The target here is a cupredoxin from a Vulcanimicrobiota bacterium, one of a family of small proteins best known for binding copper. The binder is a nanobody, a single antibody domain that reaches its target mainly through three loops, CDR1, CDR2 and CDR3. Every structure and every verdict on binding below is computed from a modelled interface, and none has been measured in a lab.

Target sequence: MKKGRIALLVGTCLSLALAGCGGSTAGTGSGSSTPVYVHMNGGNEFLEPTVAVSPGEPVVFVNEDTEPHTVLGYHPSTGKLNPVINGDPAGTPGAGHPVATYTVRLKKPGIYAYYCSVHAVLAKTYGSAVQPAHRPGVHGYPGAMAGEIIVTTDPTLIAQNPASSAKKVLNGYFGG

Starting nanobody: EVQLVESGGGLVQAGGSLRLSCVASGITSFSDSVAWYRQPPGNERDWVATIYKEFALYADSVKGRFTVSRDNAKNTLYLQMNSLEPEDTATYYCWDFFRLIWGQGTLVTVSS

The two are predicted to dock like this:
């Protein structure tokens, strides 16, 4: 469509697939559901802050932390919660225990924002919009614990998912 | 310390064009995911377009008329608006998904 797509076809994730994008499970599915993983860790972040999936494909939030985290959908433009994303995977009590997960499937193309209410707050800004802000007194850098899911039919966009999103468990301490 | 500043709004006749800019200051670059929203008078703020890396996504109401782009060297997000309609009248805001900040907005008025 634009210069970026032509450049991406030449030098994009398809080129990186020779080295790394081959680990993405978000390609053209042959009728099987292939999860995209989003990892939460002790840095109080979503390790993959933006991931893309096809409509109806699962996004699995994996809590690789001993503390609980939440995954709450919200609308940045209004501050209203978006209940289509609403999870609270528990912390893992120790090495070798199965990680807790939360799975969401989003059927309509669009962009779905979410945040962790344990580590972030939705702060009011001018015009009644909100922006997630770091909750005082908790760790979390560079800022608020938040992310987004892009639901799209464009497989070249889905191929941009980081290699980490293809693996359920990244840290062998957790169930691995 | 980080600010997004929109500009390029104004009064334009239906069928006309405008190009909006959003400049980020206090940082070296936008995040990978940045967006335009608009707030019509008396209504809620609605999503218009997102650019994620090199990929553009559009609301159905603006597809084919609006183009989002960025110039990383100038640290600027653009919205090219063509074939403007009175229904496009709104304050337009930019939004940075990683930094989780809004700009202050620029008003577009489309007269018939």
């Amino acid at each position: 469509m634009k210069k970026g797509r032509i450049a991406l076809l030449v030098g994009t994730c398809l080129s990186l697939a020779l080295a790394g994008c081959g680990g993405s499970t978000a390609g053209t599915g042959s009728g099987s559901s292939t999860p995209v993983y989003v990892h939460m860790n002790g840095g109080n972040e979503f390790l993959e802050p933006t991931v893309a999936v096809s409509p109806g494909e699962p996004v699995v939030f994996v809590n690789e932390d001993t503390e609980p985290h939440t995954v709450l959908g919200y609308h940045p433009s209004t501050g209203k919660l978006n209940p289509v994303i609403n999870g609270d995977p528990a912390g893992t009590p120790g090495a070798g225990h199965p990680v807790a997960t939360y799975t969401v499937r989003l059927k309509k193309p669009g962009i779905y924002a979410y945040y962790c209410s344990v580590h972030a707050v939705l702060a009011k800004t001018y015009g009644s919009a909100v922006q997630p802000a770091h909750r005082p007194g908790v760790h979390g850098y560079p800022g608020a614990m938040a992310g987004e899911i892009i639901v799209t039919t464009d497989p070249t966009l889905i191929a941009q998912n980081p290699a980490s999103s293809a693996k359920k468990v990244l840290n062998g301490y957790f169930g691995g | 310390e980080v600010q997004l500043v929109e500009s390029g709004g104004g009064l334009v006749q239906a069928g006309g064009s405008l190009r909006l800019s959003c400049v980020a200051s206090g940082i070296t670059s936008f995040s990978d995911s940045v967006a335009w929203y608009r707030q019509p008078p008396g209504n809620e703020r609605d999503w218009v377009a997102t650019i994620y890396k090199e990929f553009a996504l559009y609301a159905d109401s603006v597809k084919g008329r609006f183009t989002v782009s960025r110039d990383n060297a100038k640290n600027t997000l653009y919205l090219q608006m063509n074939s403007l309609e009175p229904e496009d009248t709104a304050t337009y805001y930019c939004w940075d998904f990683f930094r989780l900040i809004w700009g202050q907005g620029t008003l577009v008025t489309v007269s018939s």

Residues are numbered sequentially along each chain as shown.

In the starting model, the nanobody lies against a mostly greasy face of the target. From CDR2, binder residues Y52, F55 and L57 cover target residues I150, T156 and L157, while binder T50 rests on target I111. From CDR3, W95 sits against target P76 and Q131, F97 touches I111 and E148, F98 meets P142, and L100 nestles among P132, A144 and A146. In CDR1, S33 hydrogen-bonds to target E148. The framework helps too: W102 and R45 both reach target S77, and E44 forms a salt bridge with target K80.

## Round 1: Y52Q and L100I

Y52Q together with L100I seems to diminish affinity, and the predicted drop is large. The starting design stays the current lead. Binder Y52 had been covering target T50, I150 and L157, and L100 had been sitting on P132, A144 and A146. The model can't place the variant reliably, so its new contacts are unknown. One plausible factor is that glutamine swaps an aromatic ring for a polar chain beside aliphatic I150 and L157.

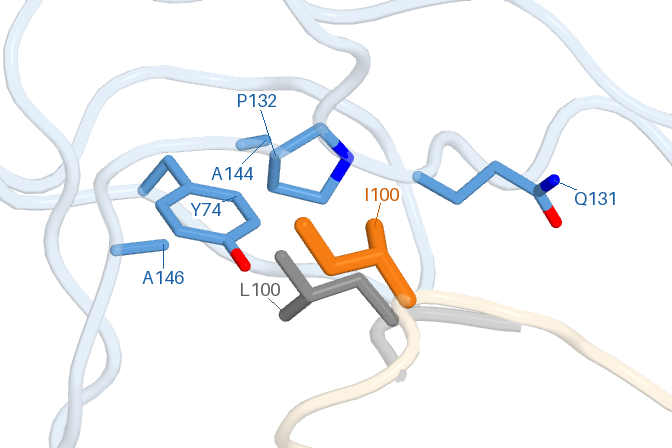
L100I in CDR3, with the old side chain in gray, the new one in orange and target residues Y74, Q131, P132, A144 and A146 in blue, the variant laid onto the earlier design's pose. Here and below, any dashes link polar atoms that lie close in one sampled model; the discussion ignores those that don't recur across predictions.

## Round 2: F98V and L100K

The F98V and L100K changes seem to hurt, by a plain margin in the prediction, so the starting design remains the lead. F98 had been touching target P142, and L100 its greasy pocket of P132, A144 and A146. Again the variant has no dependable pose. Lysine's positive charge probably sits poorly among those nonpolar residues, though the smaller valine at 98 may share the blame.

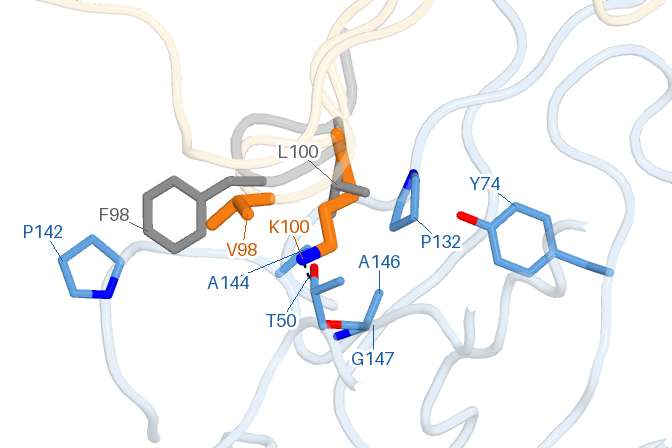
L100K and F98V in CDR3, near target residues T50, Y74, P132, P142, A144, A146 and G147.

## Round 3: F55V and F97M

F55V and F97M in the binder, compared with the current lead, produce tighter predicted binding. This pair is carried forward as the new lead. V55 keeps all three of F55's neighbors, target T156, L157 and Q160, so a smaller greasy side chain appears to be enough there. M97 stays on E148 but trades I111 for G147. The whole pose also shifts: binder Y52 gains a hydrogen bond to the backbone of target T50, while E44 loses its salt bridge with K80. The round can't say which substitution matters more.

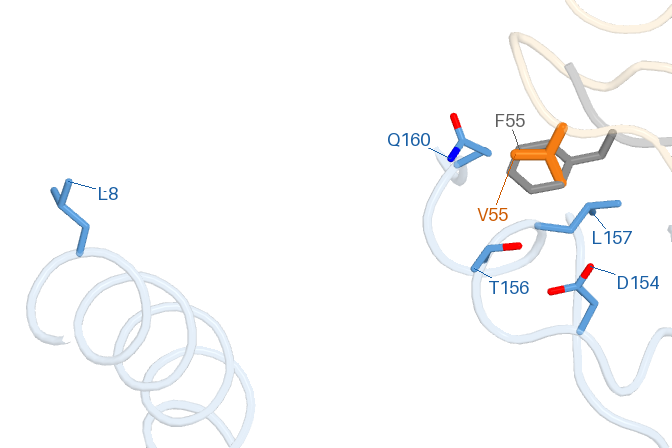
F55V in CDR2, facing target residues L8, D154, T156, L157 and Q160.

## Round 4: V55H and L100F

Introducing V55H and L100F into the binder is predicted to lower its affinity for the target by a wide margin, so neither is kept. H55 still touches target L157 and Q160 but lets go of T156. F100 stays on P132 and A146, swapping A144 for G147. As the pose shifts, binder W95 picks up a hydrogen bond to E148, but S33 loses its own bond to that residue and its contact with target T50. Those CDR1 losses may contribute, but the contacts don't settle the matter.

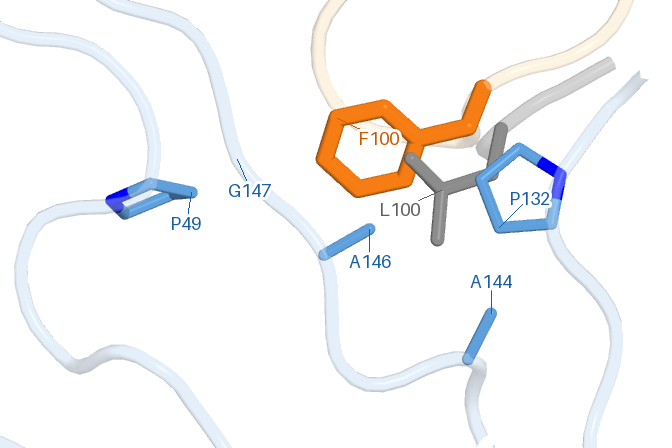
L100F in CDR3, among target residues P49, P132, A144, A146 and G147.

## Round 5: M97V and L100F

In this binder, M97V with L100F is predicted to reduce binding sharply, and the lead is unchanged. M97 had been resting against target G147 and E148, with L100 on P132, A144 and A146. The variant's placement is too uncertain to show what replaces those contacts. With two substitutions and no trustworthy pose, neither can be singled out.

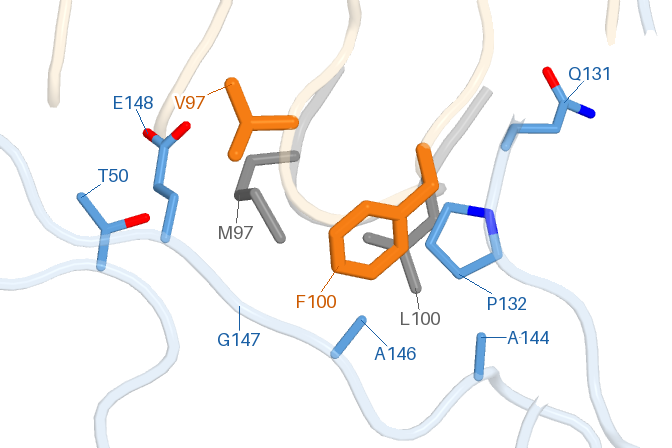
L100F and M97V in CDR3, near target residues T50, Q131, P132, A144, A146, G147 and E148.

## Round 6: S33L and L100F

S33L with L100F seems to enhance affinity in the prediction, and the pair becomes the new lead. S33 had touched target T50 and hydrogen-bonded to E148; L33 instead lies against E148 and I150. F100 now sits on target Q131 and P132. The binder takes up a different pose, so this is more than a local swap. A likely contribution is leucine's greasy side chain suiting aliphatic I150 better than serine could, but the pair was tested only together.

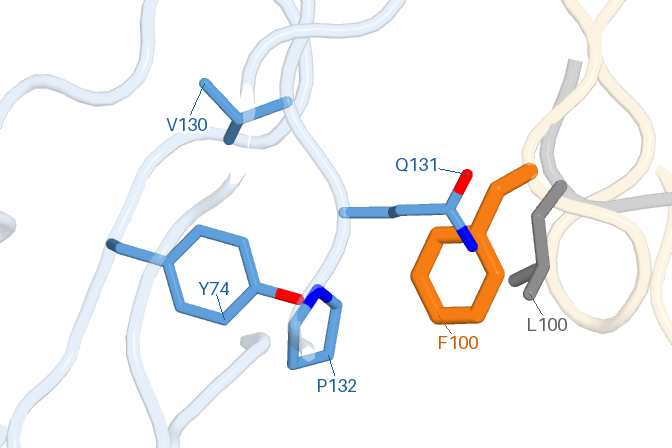
L100F in CDR3, beside target residues Y74, V130, Q131 and P132, with the old binder laid onto the new pose.

## Round 7: L33Y and L57Y

The L33Y and L57Y changes seem to hurt, and the predicted loss is large. The lead keeps both leucines. L33 had been against target E148 and I150, and L57 against T152 and L157. No reliable pose emerges for the variant. Tyrosine is bulkier than leucine and carries a polar hydroxyl, which may fit badly at one or both sites.

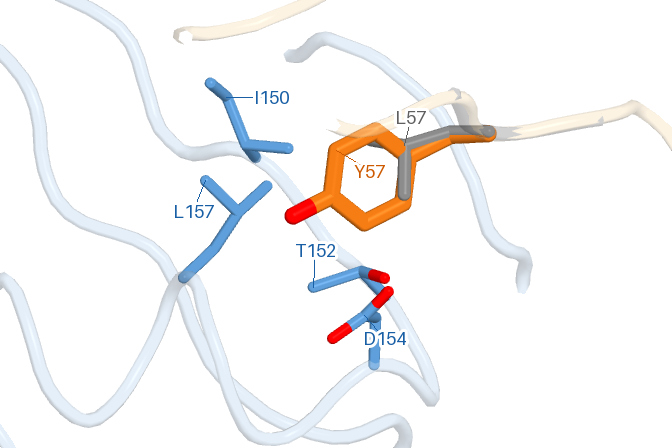
L57Y in CDR2, near target residues I150, T152, D154 and L157, the variant laid onto the earlier design's pose.

## Round 8: V55H and M97V

V55H and M97V in the binder, compared with the current lead, produce tighter predicted binding, and both are carried forward. V55 had only packed against target D154 and L157. H55 hydrogen-bonds to D154, T156 and Q160 while still packing on T156 and L157. V97 keeps M97's contact with E148, and binder L57 newly reaches D154. The likely gain is that histidine can hydrogen-bond where valine can't, though M97V may also play a part. Both substitutions lost earlier in other company, so the surrounding design seems to matter.

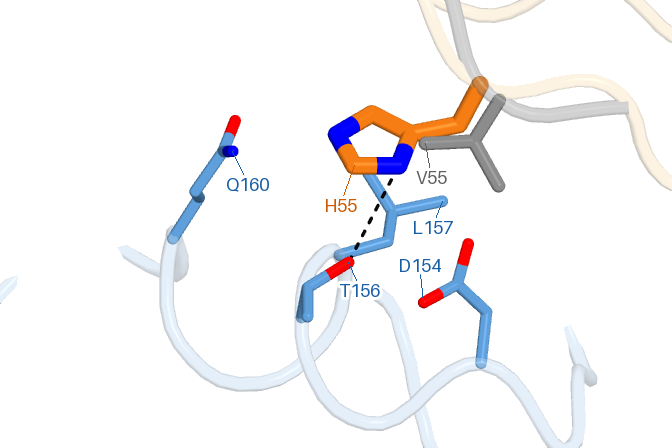
V55H in CDR2, facing target residues D154, T156, L157 and Q160.

## Round 9: L33H and F100D

Introducing L33H and F100D into the binder is predicted to lower its affinity for the target a great deal, so the lead stands. L33 had been packing on target I150, and F100 on Q131 and P132. The variant has no pose worth reading. Aspartate brings a negative charge and gives up the aromatic ring that lay against proline, a plausible cost, but histidine at 33 is an equally open suspect.

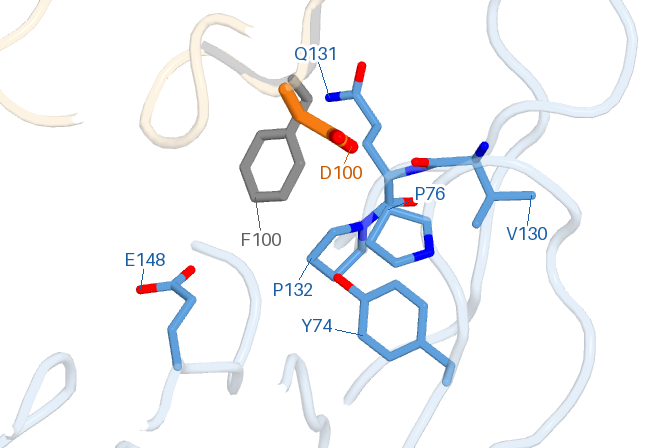
F100D in CDR3, near target residues Y74, P76, V130, Q131, P132 and E148, the variant laid onto the earlier design's pose.

## Round 10: L33Y and V97S

In this binder, L33Y with V97S is predicted to reduce binding heavily, and the lead doesn't change. The contacts at stake are L33 on target I150 and V97 on E148, and the model offers no firm replacement for either. Tyrosine at 33 has now lost beside two different partners, which hints that its extra size or polarity is unwelcome near I150.

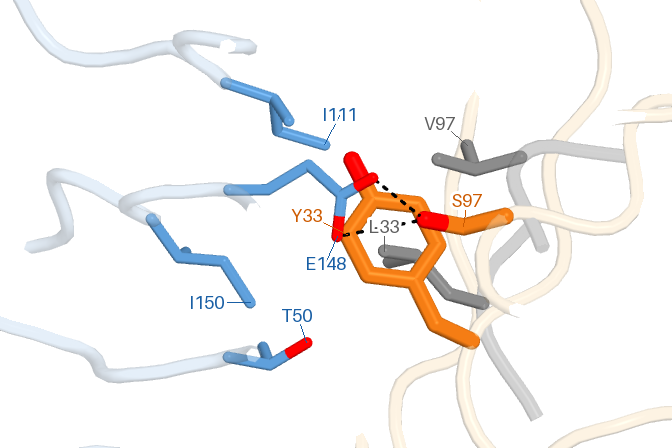
L33Y in CDR1 and V97S in CDR3, near target residues T50, I111, E148 and I150.

## Round 11: L57I and F100D

L57I with F100D seems to diminish affinity, again by a large predicted margin, and the lead is kept. Here the contacts can be read. L57 had touched target T152, D154 and L157, but I57 holds only T152. F100 had covered Q131 and P132, but D100 keeps only Q131. Binder W102 gains a contact with A129, which evidently doesn't compensate. The shrunken contact at both positions is the likeliest reason.

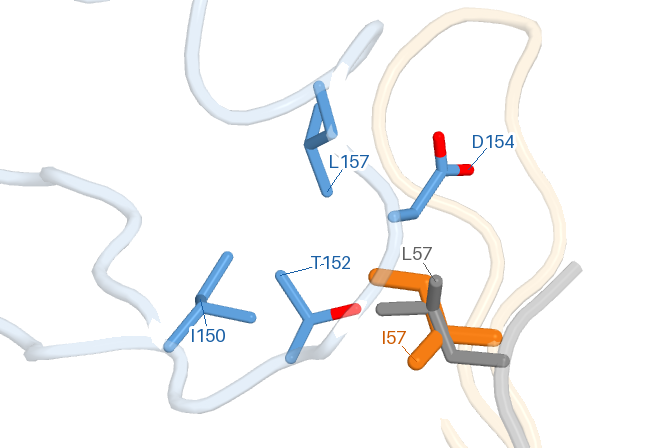
L57I in CDR2, near target residues I150, T152, D154 and L157.

## Round 12: A35L and K53S

The A35L and K53S changes seem to hurt, with a large predicted loss, so the lead carries on. Both original residues sit at the fringe: A35 just grazes target I111, and K53 only brushes Q160. The variant can't be placed with confidence. Leucine may be too big for the spot alanine fills, but the contacts offer no direct proof.

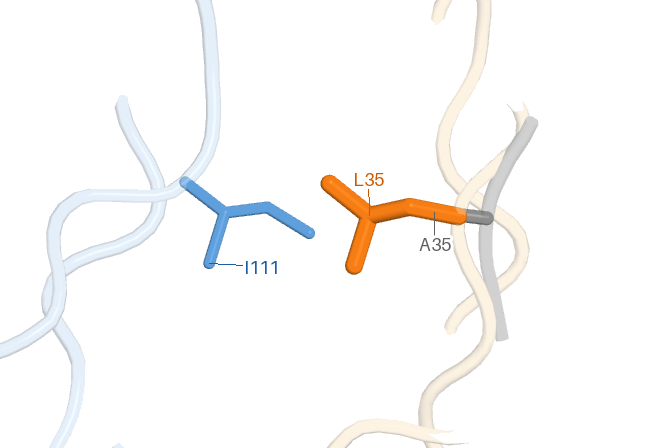
A35L in CDR1, near target residue I111, the variant laid onto the earlier design's pose.

## Round 13: Y52W and V97I

Y52W and V97I in the binder, compared with the current lead, produce much looser predicted binding, and neither is adopted. Y52 had been spanning target T50, I150 and L157, with V97 against E148. The variant's pose is unreliable. Both new side chains are larger than the old ones, so crowding is a reasonable guess.

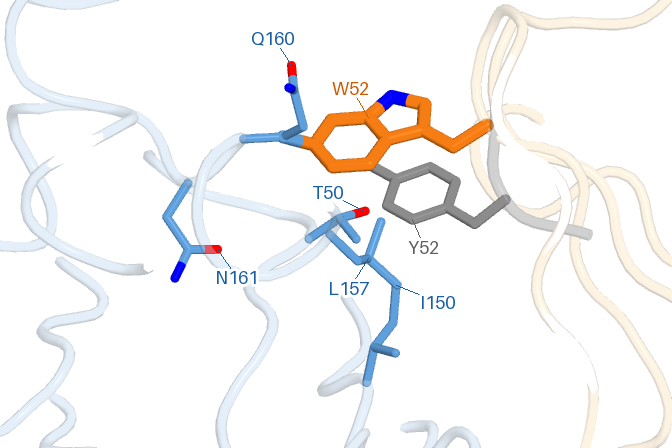
Y52W in CDR2, near target residues T50, I150, L157, Q160 and N161.

## Round 14: F98I and F100R

Introducing F98I and F100R into the binder is predicted to lower its affinity for the target substantially, leaving the lead in place. On paper, R100 looks busy: it keeps Q131 and P132, adds A146, hydrogen-bonds to that residue's backbone and forms a salt bridge with target E148. Meanwhile I98 has only a faint touch on target T50, where F98 had packed, and L57 loses D154. The weaker hold at 98 may matter, but the contacts alone don't explain so large a drop.

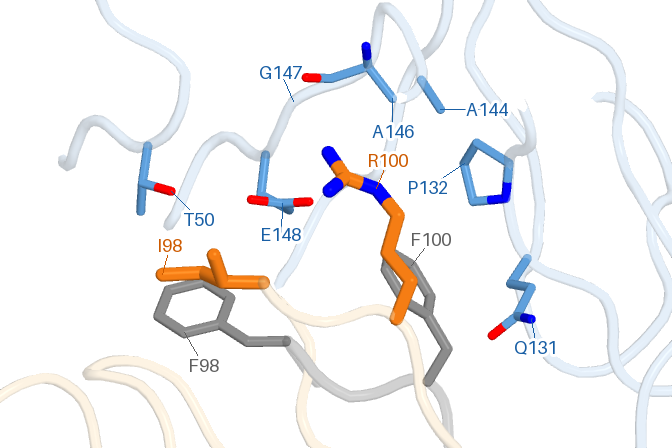
F100R and F98I in CDR3, near target residues T50, Q131, P132, A144, A146, G147 and E148.

## Round 15: A35Y and L57R

In this binder, A35Y with L57R is predicted to reduce binding severely, so the lead is untouched. A35 had skimmed target I111, and L57 had packed on T152, D154 and L157. With no secure pose, it isn't clear whether R57 ever meets the acidic D154. Trading leucine for a charged chain probably costs the greasy contact with L157, while tyrosine at 35 adds bulk of its own.

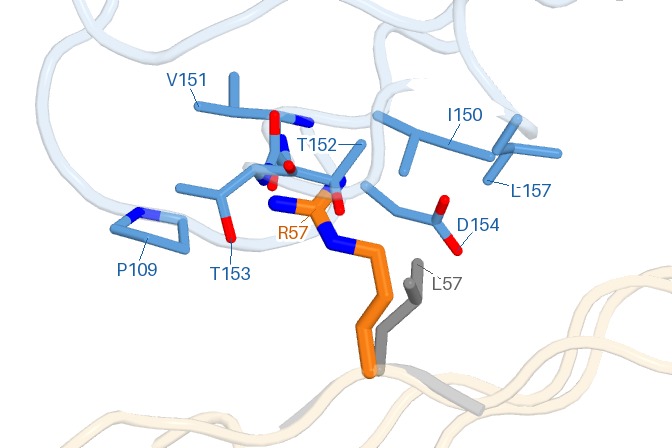
L57R in CDR2, near target residues P109, I150, V151, T152, T153, D154 and L157, the variant laid onto the earlier design's pose.

## Round 16: F98M and F100W

F98M with F100W seems to diminish affinity, and by a lot in the prediction; the lead remains. Yet the listed neighbors are the same as before: M98 still packs on target T50, and W100 still packs on Q131 and P132. The contacts simply don't account for this result.

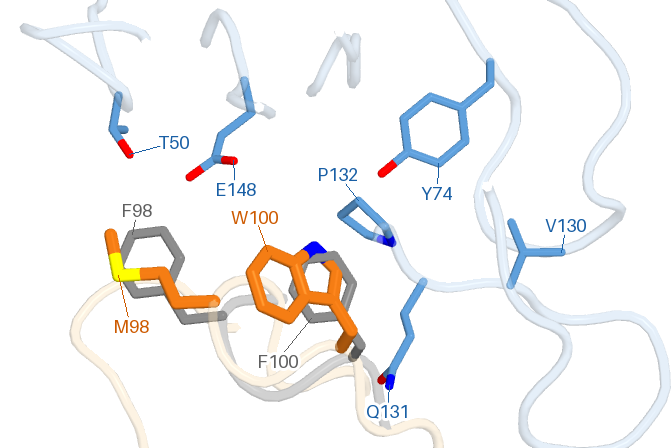
F100W and F98M in CDR3, near target residues T50, Y74, V130, Q131, P132 and E148.

## Round 17: L57R and F98N

The L57R and F98N changes seem to hurt, with a large predicted loss, and neither is kept. L57 had been on target T152, D154 and L157, and F98 on target T50. The variant has no settled pose. Asparagine is smaller and more polar than phenylalanine, so it probably covers less, while R57 fares poorly beside a second partner.

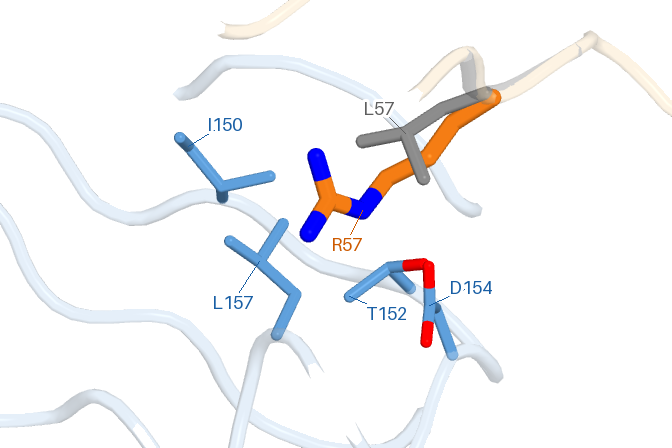
L57R in CDR2, near target residues I150, T152, D154 and L157, the variant laid onto the earlier design's pose.

## The final design

The best design is the lead set in round 8. It differs from the start by S33L, F55H, F97V and L100F, and its predicted binding is far stronger.

Final nanobody: EVQLVESGGGLVQAGGSLRLSCVASGITSFSDLVAWYRQPPGNERDWVATIYKEHALYADSVKGRFTVSRDNAKNTLYLQMNSLEPEDTATYYCWDVFRFIWGQGTLVTVSS

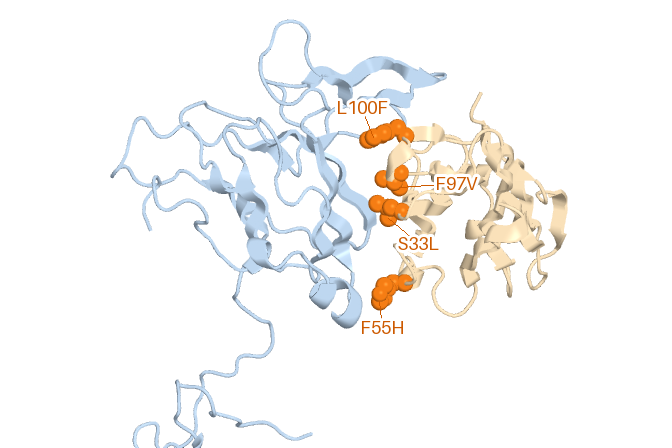
The whole final complex, with the target in pale blue, the binder in pale orange and the side chains that differ from the start as orange spheres.

## What this target wants from a binder

The predictions favor a greasy CDR2 with a polar tip. Tyrosine at 52 covers target T50, I150 and L157, and both glutamine and tryptophan lost there. Leucine at 57 serves T152, D154 and L157; tyrosine, isoleucine and arginine all lost. Between them, position 55 does best with histidine, which can pack on L157 and hydrogen-bond to D154, T156 and Q160.

In CDR1, leucine at 33 suits I150, while tyrosine and histidine are best avoided. Position 35 seems to want its small alanine.

In CDR3, phenylalanine at 100 pairs well with Q131 and P132 in the final setting, although it lost twice before S33L arrived. Lysine, aspartate and arginine all lost there, so charge looks risky even when it finds a salt bridge. Valine at 97 sits well against E148, and phenylalanine at 98 outdid every replacement tried. W95 and W102, resting on P76 and S77, were never varied, so their value is presumed rather than tested.

Since every round changed two positions at once, these are leanings, not isolated effects. The same substitution can lose in one setting and win in another, so a promising one may deserve a second try once its surroundings change.